Designing a minibinder for a Streptomyces DUF7455 domain-containing protein

The surface that the binder covers on this Streptomyces DUF7455 domain-containing protein has three parts: a loop with neighbouring acidic and basic side chains, largely hydrophobic strands joined by a short turn, and a helix that mixes charged and nonpolar residues. The binder is 83 residues long and meets this surface with its first two helices.

Target sequence, possibly one domain of the protein: MTTVLTPASPLTAADRCDRCGAQAYLRVVLISGGELLFCAHHGRKFEPELKKIAAEIQDETDRLNAVQATAADEEQH

Starting binder: NPLEEAREKLRTIMIILSNMIRRMLKKGNRKADLKALLMIARVFYSATSSKMVIRFLDEFIREIREKGSLEKAEEFVKRKLNQ

Computed backbone of the complex, before any changes:
Amino acid sequence: MTTVLTPASPLTAADRCDRCGAQAYLRVVLISGGELLFCAHHGRKFEPELKKIAAEIQDETDRLNAVQATAADEEQH
Amino acid sequence: NPLEEAREKLRTIMIILSNMIRRMLKKGNRKADLKALLMIARVFYSATSSKMVIRFLDEFIREIREKGSLEKAEEFVKRKLNQ
């Protein structure tokens, strides 16, 4: 786990991927200041390029796994 | 096809910038956001070797410096996306 959690707030459903508009699970804080937001898919796709320019990456994709686990629990009915 | 891949990379960058600028406009912190936008454009500029992307970024940075407006920056990107 290499994620550094320094931002003021976690990502929510209102935070949208800058590439496709899906819910963002990755916040990339740039060396220059400012930030980019990505869904898990585009965050992974762009990872080599993002690593070159990020001062920090706030990776909350584990929250996506928790949501999927909750959905699996519903299937027990 | 290398030319199509370069065009797709440029389109991806333009979409990202358009959505980021729209997010900045919704926050309403215009002056600090213009500085941040220039810095982000310079980061993208230094991270790419694509001549097509570099040319776009040169024009984008010039637009921001000349117009000093997030609204004009968004209009610029949207015009380029429609070309």
């Amino acid at each position: 786990m290499t994620t550094v959690l320094t931002p003021a707030s976690p990502l929510t459903a209102a935070d949208r991927c800058d590439r496709c508009g899906a819910q963002a699970y990755l916040r990339v804080v740039l060396i220059s200041g400012g930030e980019l937001l990505f869904c898990a898919h585009h965050g992974r796709k762009f990872e080599p390029e993002l690593k070159k320019i990020a001062a920090e990456i706030q990776d909350e994709t584990d929250r996506l796994n928790a949501v999927q686990a909750t959905a699996a629990d519903e299937e027990q009915h | 096809n290398p030319l199509e891949e370069a065009r797709e990379k440029l389109r991806t960058i333009m979409i990202i910038l358009s959505n980021m600028i729209r997010r900045m406009l919704k926050k309403g912190n215009r002056k600090a956001d213009l500085k941040a936008l220039l810095m982000i454009a310079r980061v993208f500029y230094s991270a790419t070797s694509s001549k097509m992307v570099i040319r776009f970024l040169d024009e984008f940075i010039r637009e921001i410096r000349e117009k000093g407006s997030l609204e004009k920056a968004e209009e610029f990107v949207k015009r380029k996306l429609n070309q």

All structures and binding outcomes here come from computation, and none from experiment. Each variant mutates the working design, meaning the best binder so far, and is compared with it.

Q: What does Ile15→Asp do in the binder's first helix?

A: The predicted effect is strongly negative. Ile15 rests against the target's Arg19, and with aspartate there the binder has no reliable placement. An acid might seem a natural partner for arginine, but this position probably needs nonpolar contact with that long side chain.

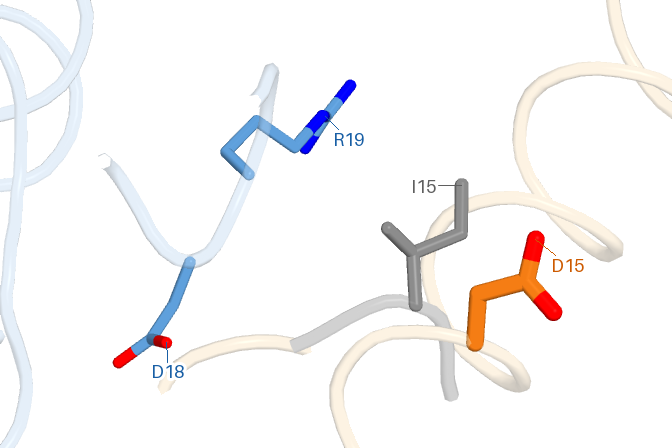
Ile15→Asp, with the old side chain in gray, the new one in orange and the target's Asp18 and Arg19 in blue. Dashes in these pictures mark polar contacts in a single prediction; the description keeps to bonds found in a majority of the models.

Q: How does Ile16→Val/Arg23→Tyr fare on the same helix?

A: This pair has a strongly negative predicted effect. Ile16 lies against the target's Asp18, Arg19 and Phe38, while Arg23 forms a salt bridge with target Asp18 and leans on target Leu37. The variant cannot be placed with confidence. Losing the positive charge is a plausible cause, though the mutations are not separated here.

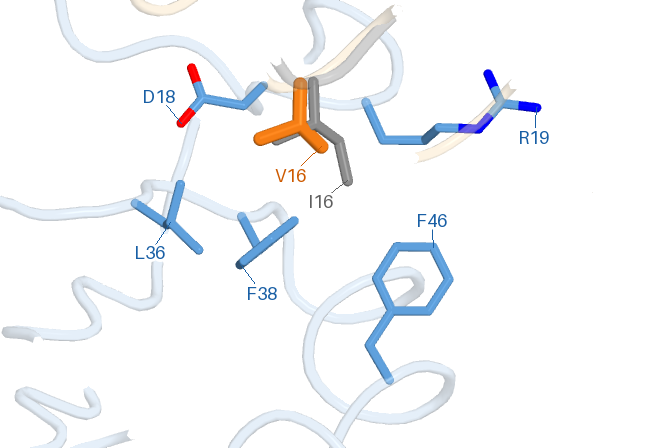
Ile16→Val, overlaid on the earlier design's pose, near target Asp18, Arg19, Phe38 and Phe46.

Q: What about Lys9→Asn/Met20→His, also in the first helix?

A: The predicted effect is negative. Met20 only grazes the target, whereas His20 hydrogen-bonds to target Asp18. Asn9, however, gives up the salt bridge from Lys9 to target Glu49. Either mutation could be responsible.

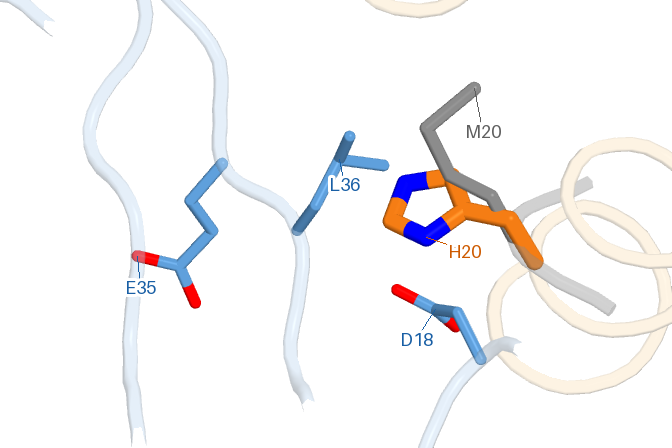
Met20→His beside target Asp18, Glu35 and Leu36.

Q: What happens with Thr12→Asp in the first helix?

A: The effect is predicted to be positive, and this becomes the working design. Asp12 keeps threonine's contacts with target Arg19 and Phe46 and adds salt bridges to target Arg19 and Lys45. A carboxylate appears well suited to the space between these basic side chains. The binder's Met20 also settles against target Leu36.

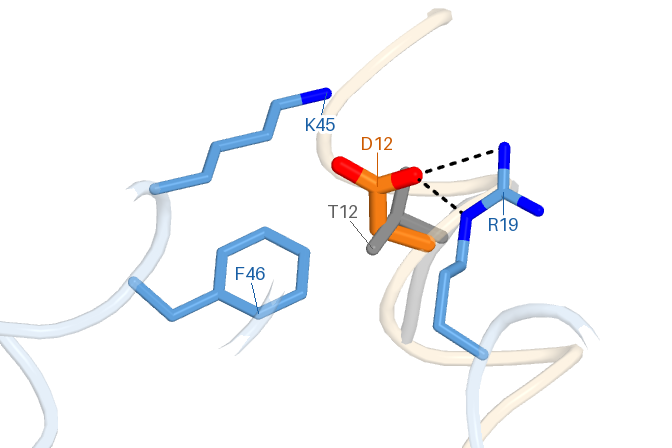
Thr12→Asp with target Arg19, Lys45 and Phe46.

Q: How does Glu8→Asp/Ile16→Val, which shortens two first-helix side chains, compare?

A: Its predicted effect is neutral, so it is not kept. Asp8 loses the salt bridge from Glu8 to target Lys45, and Val16 keeps isoleucine's contacts except for target Phe46. A bridge gained between binder Lys9 and target Glu49 may compensate. Valine's tolerance here points to Arg23→Tyr as the likelier problem earlier.

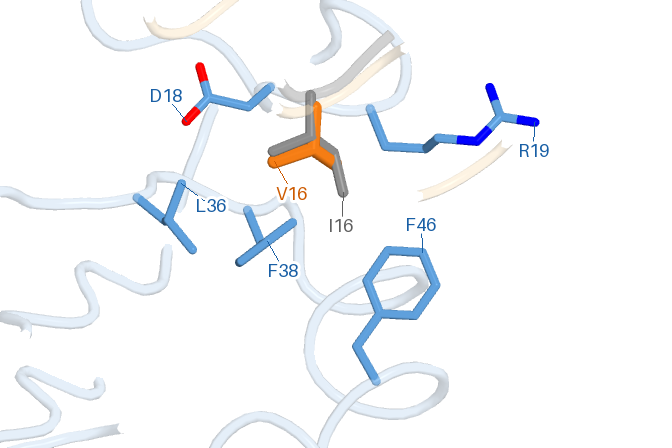
Ile16→Val among target Asp18, Arg19, Phe38 and Phe46.

Q: What comes of Arg23→Glu/Met39→Leu, one mutation in each interface helix?

A: The predicted effect is strongly negative. Arg23 ties together the target's Asp18, Leu37 and Glu35 backbone, and Met39 touches target Ser32. No dependable complex emerges for the variant. Glutamate would put a negative charge beside target Asp18, so repulsion is a reasonable suspicion.

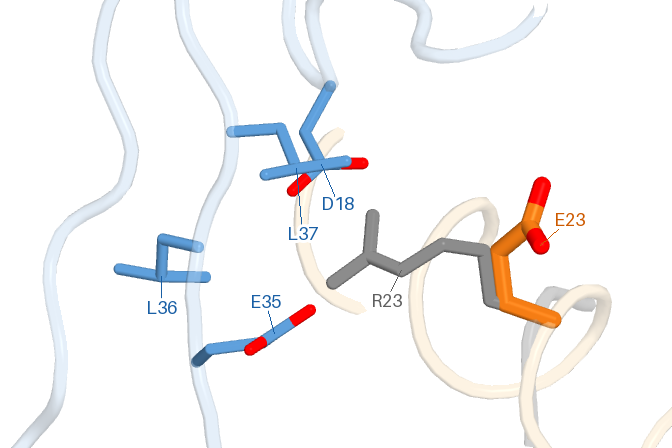
Arg23→Glu, overlaid on the earlier design's pose, near target Asp18, Glu35, Leu36 and Leu37.

Q: And Met20→Ala/Ala32→Val, again one in each helix?

A: Together they have a positive predicted effect, and both are carried forward. Ala20 largely withdraws from target Leu36, while Val32 reaches target Gly33, where alanine has no lasting contact. Binder Lys9 gains a bridge to target Glu49, and binder Met39 meets target Ile53. Less crowding, added packing or both may explain the gain.

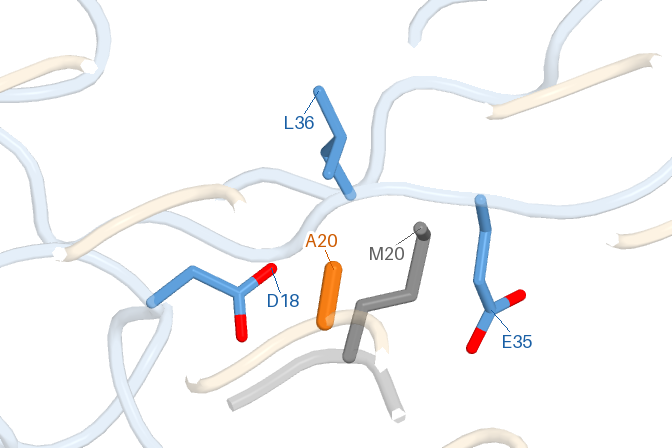
Met20→Ala beside target Asp18, Glu35 and Leu36.

Q: What does Arg23→Phe do on its own?

A: The prediction is a strongly negative effect. Phe23 makes no stable contact, so arginine's salt bridge, backbone hydrogen bond and packing all disappear. Binder Val32 and Met39 also lose target Gly33 and Ile31, respectively, suggesting that this arginine helps seat the second helix too.

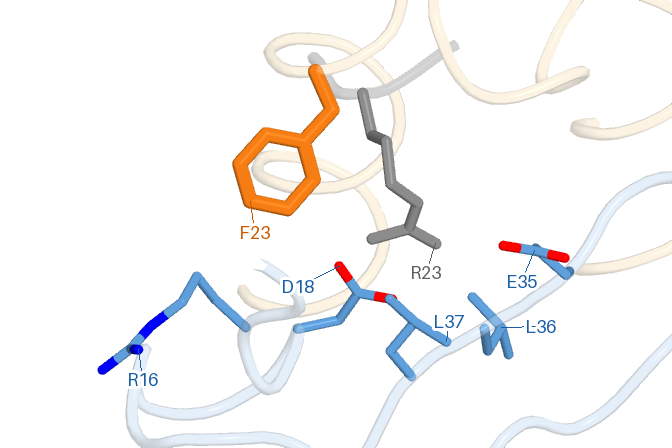
Arg23→Phe with target Arg16, Asp18, Glu35 and Leu37.

Q: How does Ala20→Tyr/Lys35→Gln turn out?

A: Its predicted effect is negative. Tyr20 presses on target Glu35 and Leu36, and binder Arg23 gains a bridge to that glutamate, but binder Met39 loses target Ser32. Position 35, in the second helix, only brushes that serine before and after. The large ring may prop the binder away from the strands despite the added contacts.

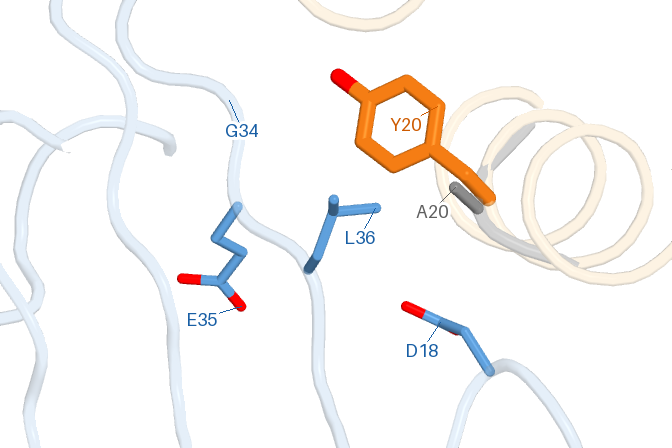
Ala20→Tyr near target Asp18, Gly34, Glu35 and Leu36.

Q: What follows from Ile15→Leu/Ala36→Ser?

A: The predicted effect is positive, and both join the working design. Leu15 preserves the nonpolar contact with target Arg19. In the second helix, where Ala36 hardly meets the target, Ser36 hydrogen-bonds to target Ser32 and the backbone of target Gly34. A small hydroxyl seems to suit this exposed turn, although its contribution is not isolated from leucine's.

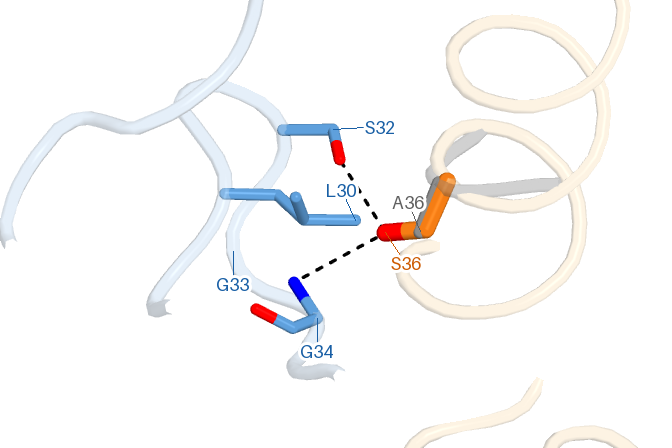
Ala36→Ser with target Leu30, Ser32, Gly33 and Gly34.

Q: What is the result of Arg23→Lys/Met39→Arg?

A: A strongly negative effect is predicted. Lys23 retains the bridge to target Asp18 but loses the target's Glu35 backbone and Leu37, perhaps because it lacks arginine's broad hydrogen-bonding group. Met39 lies against target Ile31, Ser32 and Ile53, whereas Arg39 merely skims the last. Binder Val43 and Phe44 also lose contacts with the target helix.

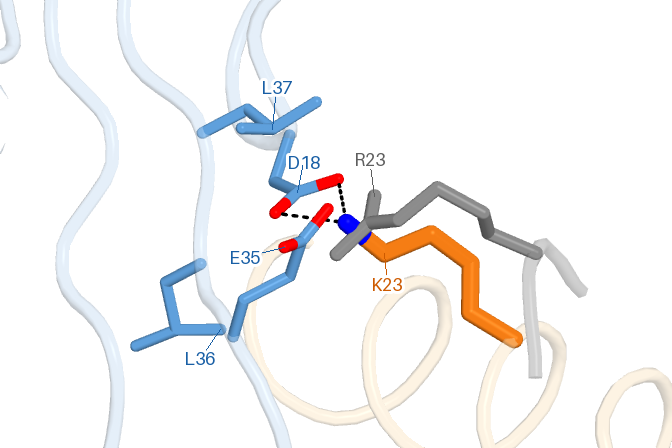
Arg23→Lys beside target Asp18, Glu35, Leu36 and Leu37.

Q: What about Leu3→Glu/Gly68→Glu, in the first helix and a loop?

A: The predicted effect is neutral, and the working design stays. Neither position has a lasting target contact before or after, which probably explains why the added charges matter little.

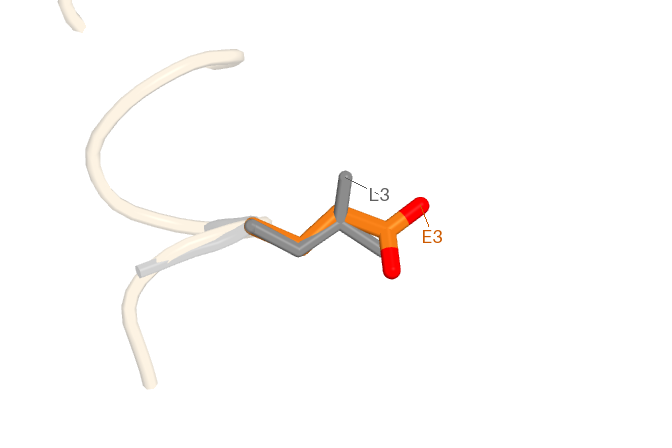
Leu3→Glu, with no target residue near enough to be drawn.

Q: How does Ala20→Asn/Met39→Arg fare?

A: This variant's predicted effect is strongly negative. Unlike alanine, Asn20 sits against target Leu36 and hydrogen-bonds to the target's Glu35 backbone. Arg39 again gives up methionine's packing, and binder Val43 and Phe44 lose target Lys52 and Glu49, respectively. The same losses in both Arg39 variants cast suspicion on that mutation.

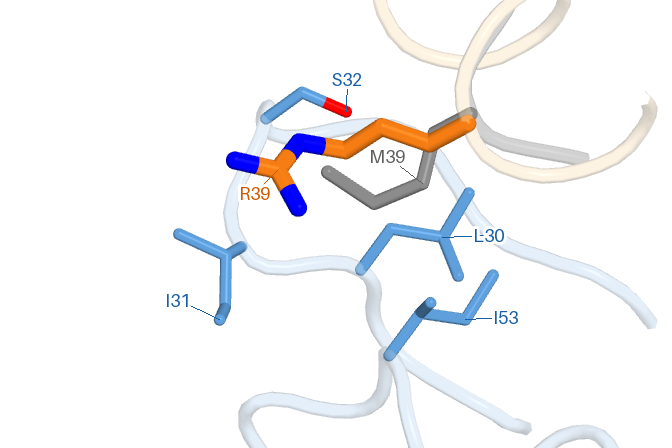
Met39→Arg near target Leu30, Ile31, Ser32 and Ile53.

Q: What does Ser36→Leu/Val43→Glu do in the second helix?

A: The predicted effect is negative. Leu36 trades serine's hydrogen bonds for packing along target Ser32 to Gly34. Val43 rests on target Glu49, Lys52 and Ile53, whereas Glu43 keeps only the isoleucine of these, meets target Leu30 and hydrogen-bonds to target Ile31 and Ser32. Neighbouring contacts rearrange, with binder Met39 losing both target isoleucines. The new bonds apparently do not repay the disruption.

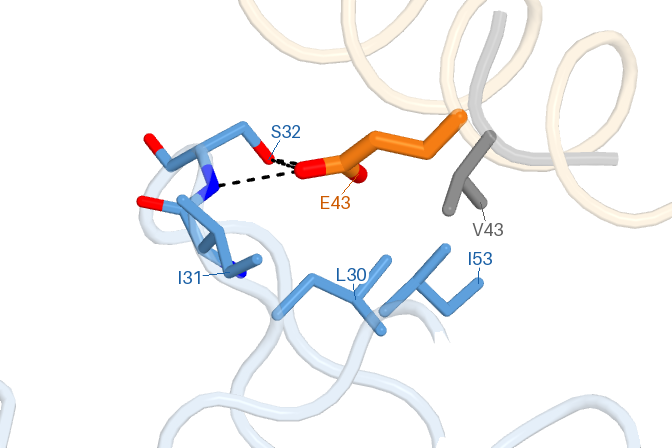
Val43→Glu, with the old binder overlaid on the new pose, near target Leu30, Ile31, Ser32 and Ile53.

Q: What does Met39→Leu do alone?

A: It is predicted to make no real difference, and methionine stays. Leu39 loses target Ser32 but holds target Ile31 and Ile53, so hydrophobic contact seems to be what counts. This also implicates the glutamate in the earlier Arg23→Glu/Met39→Leu.

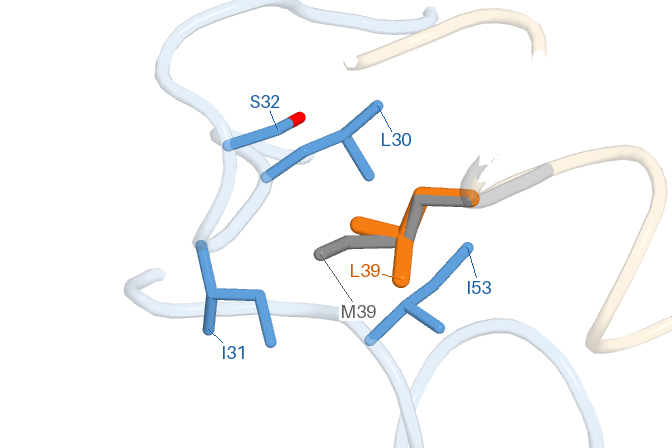
Met39→Leu with target Leu30, Ile31, Ser32 and Ile53.

Q: And Ala20→Lys/Met39→Phe?

A: Here the predicted effect is strongly negative. The binder shifts, and Lys20 engages the target's Asp18 and Glu35 backbone, while binder Arg23 loses that backbone and target Leu37, bonding instead to the backbone of target Cys17. Phe39 touches only target Ser32, which loses its hydrogen bond to binder Ser36. Lysine may compete with Arg23, and the rigid ring may fit poorly between the target's isoleucines.

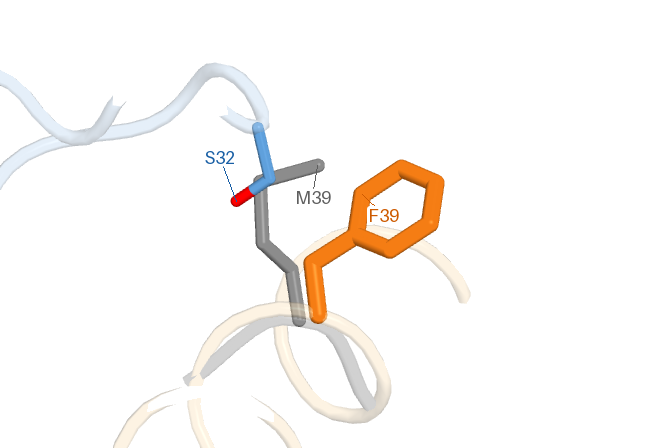
Met39→Phe, with the old binder overlaid on the new pose, beside target Ser32.

Q: What happens with Val32→Pro/Met39→Lys in the second helix?

A: The pair has a negative predicted effect. Pro32 loses valine's contact with target Gly33, and Lys39 only grazes target Ser32 and Ile53. The bridge from binder Glu8 to target Lys45 also goes. Charge at position 39 again looks unsuitable, though proline may contribute.

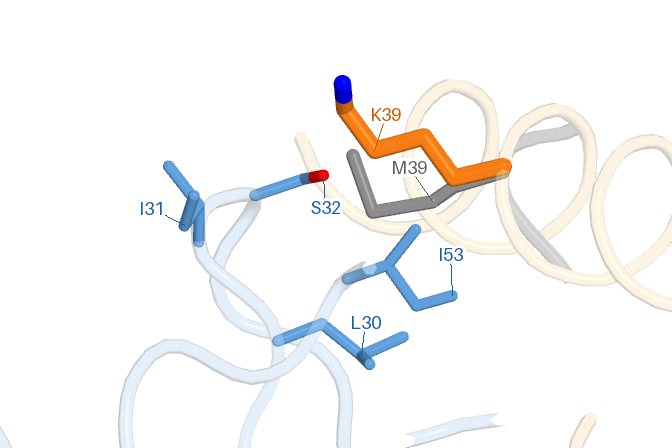
Met39→Lys near target Leu30, Ile31, Ser32 and Ile53.

Q: How does Ser36→Phe/Ala47→His compare?

A: The predicted effect is strongly negative. Phe36 replaces serine's hydrogen bonds with packing against target Leu30 and Gly34 to Leu36. His47 keeps alanine's contact with target Glu49 and adds target Lys52. Meanwhile binder Met39 loses the target's turn and binder Val43 loses that lysine, suggesting that the added bulk unseats the second helix.

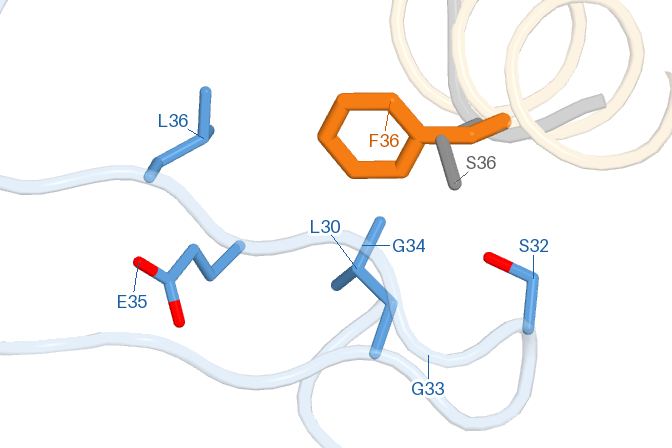
Ser36→Phe among target Leu30, Ser32, Gly34, Glu35 and Leu36.

The best design overall carries Thr12→Asp/Ile15→Leu/Met20→Ala/Ala32→Val/Ala36→Ser. Against the start, the predicted effect is strongly positive, and the interface is modelled with confidence.

Final binder: NPLEEAREKLRDIMLILSNAIRRMLKKGNRKVDLKSLLMIARVFYSATSSKMVIRFLDEFIREIREKGSLEKAEEFVKRKLNQ

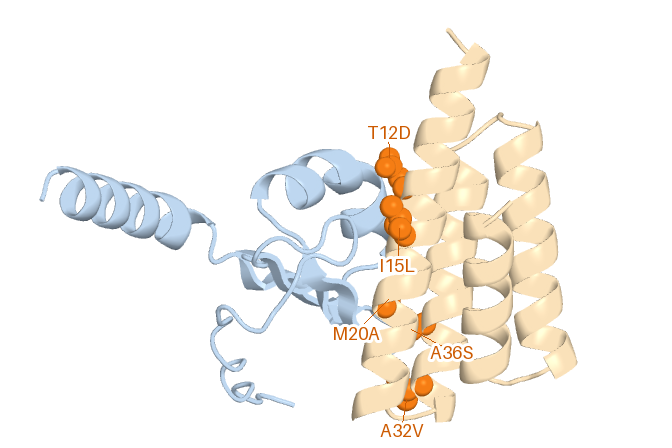
The whole final complex, with the target in pale blue, the binder in pale orange and side chains that differ from the start as orange spheres.

Q: What does this target want from a binder?

A: On the first helix, the predictions favor matching the target's charged loop: aspartate at 12 between target Arg19 and Lys45, and arginine at 23 reaching the target's Asp18, Leu37 and Glu35 backbone. Between them, they favor aliphatic side chains at 15 and 16 and, judging from paired mutations, a small residue at 20. Binder Asn19, never varied, hydrogen-bonds to the loop's backbone.

On the second helix, they favor methionine or leucine at 39 against target Ile31 and Ile53. Valine at 32 and serine at 36 appear to suit the target's turn, though neither is tested alone. Binder Ile40, Val43, Phe44 and Ala47 complete a nonpolar face over the target's strands and helix.

The predictions argue against replacing Arg23 or putting an acid at 15. Less directly, they disfavor charge at 39 or 43, a ring at 39, and bulk at 20 or 36. Several variants add contacts yet fare worse, so a new contact seems most useful when it leaves the existing ones in place.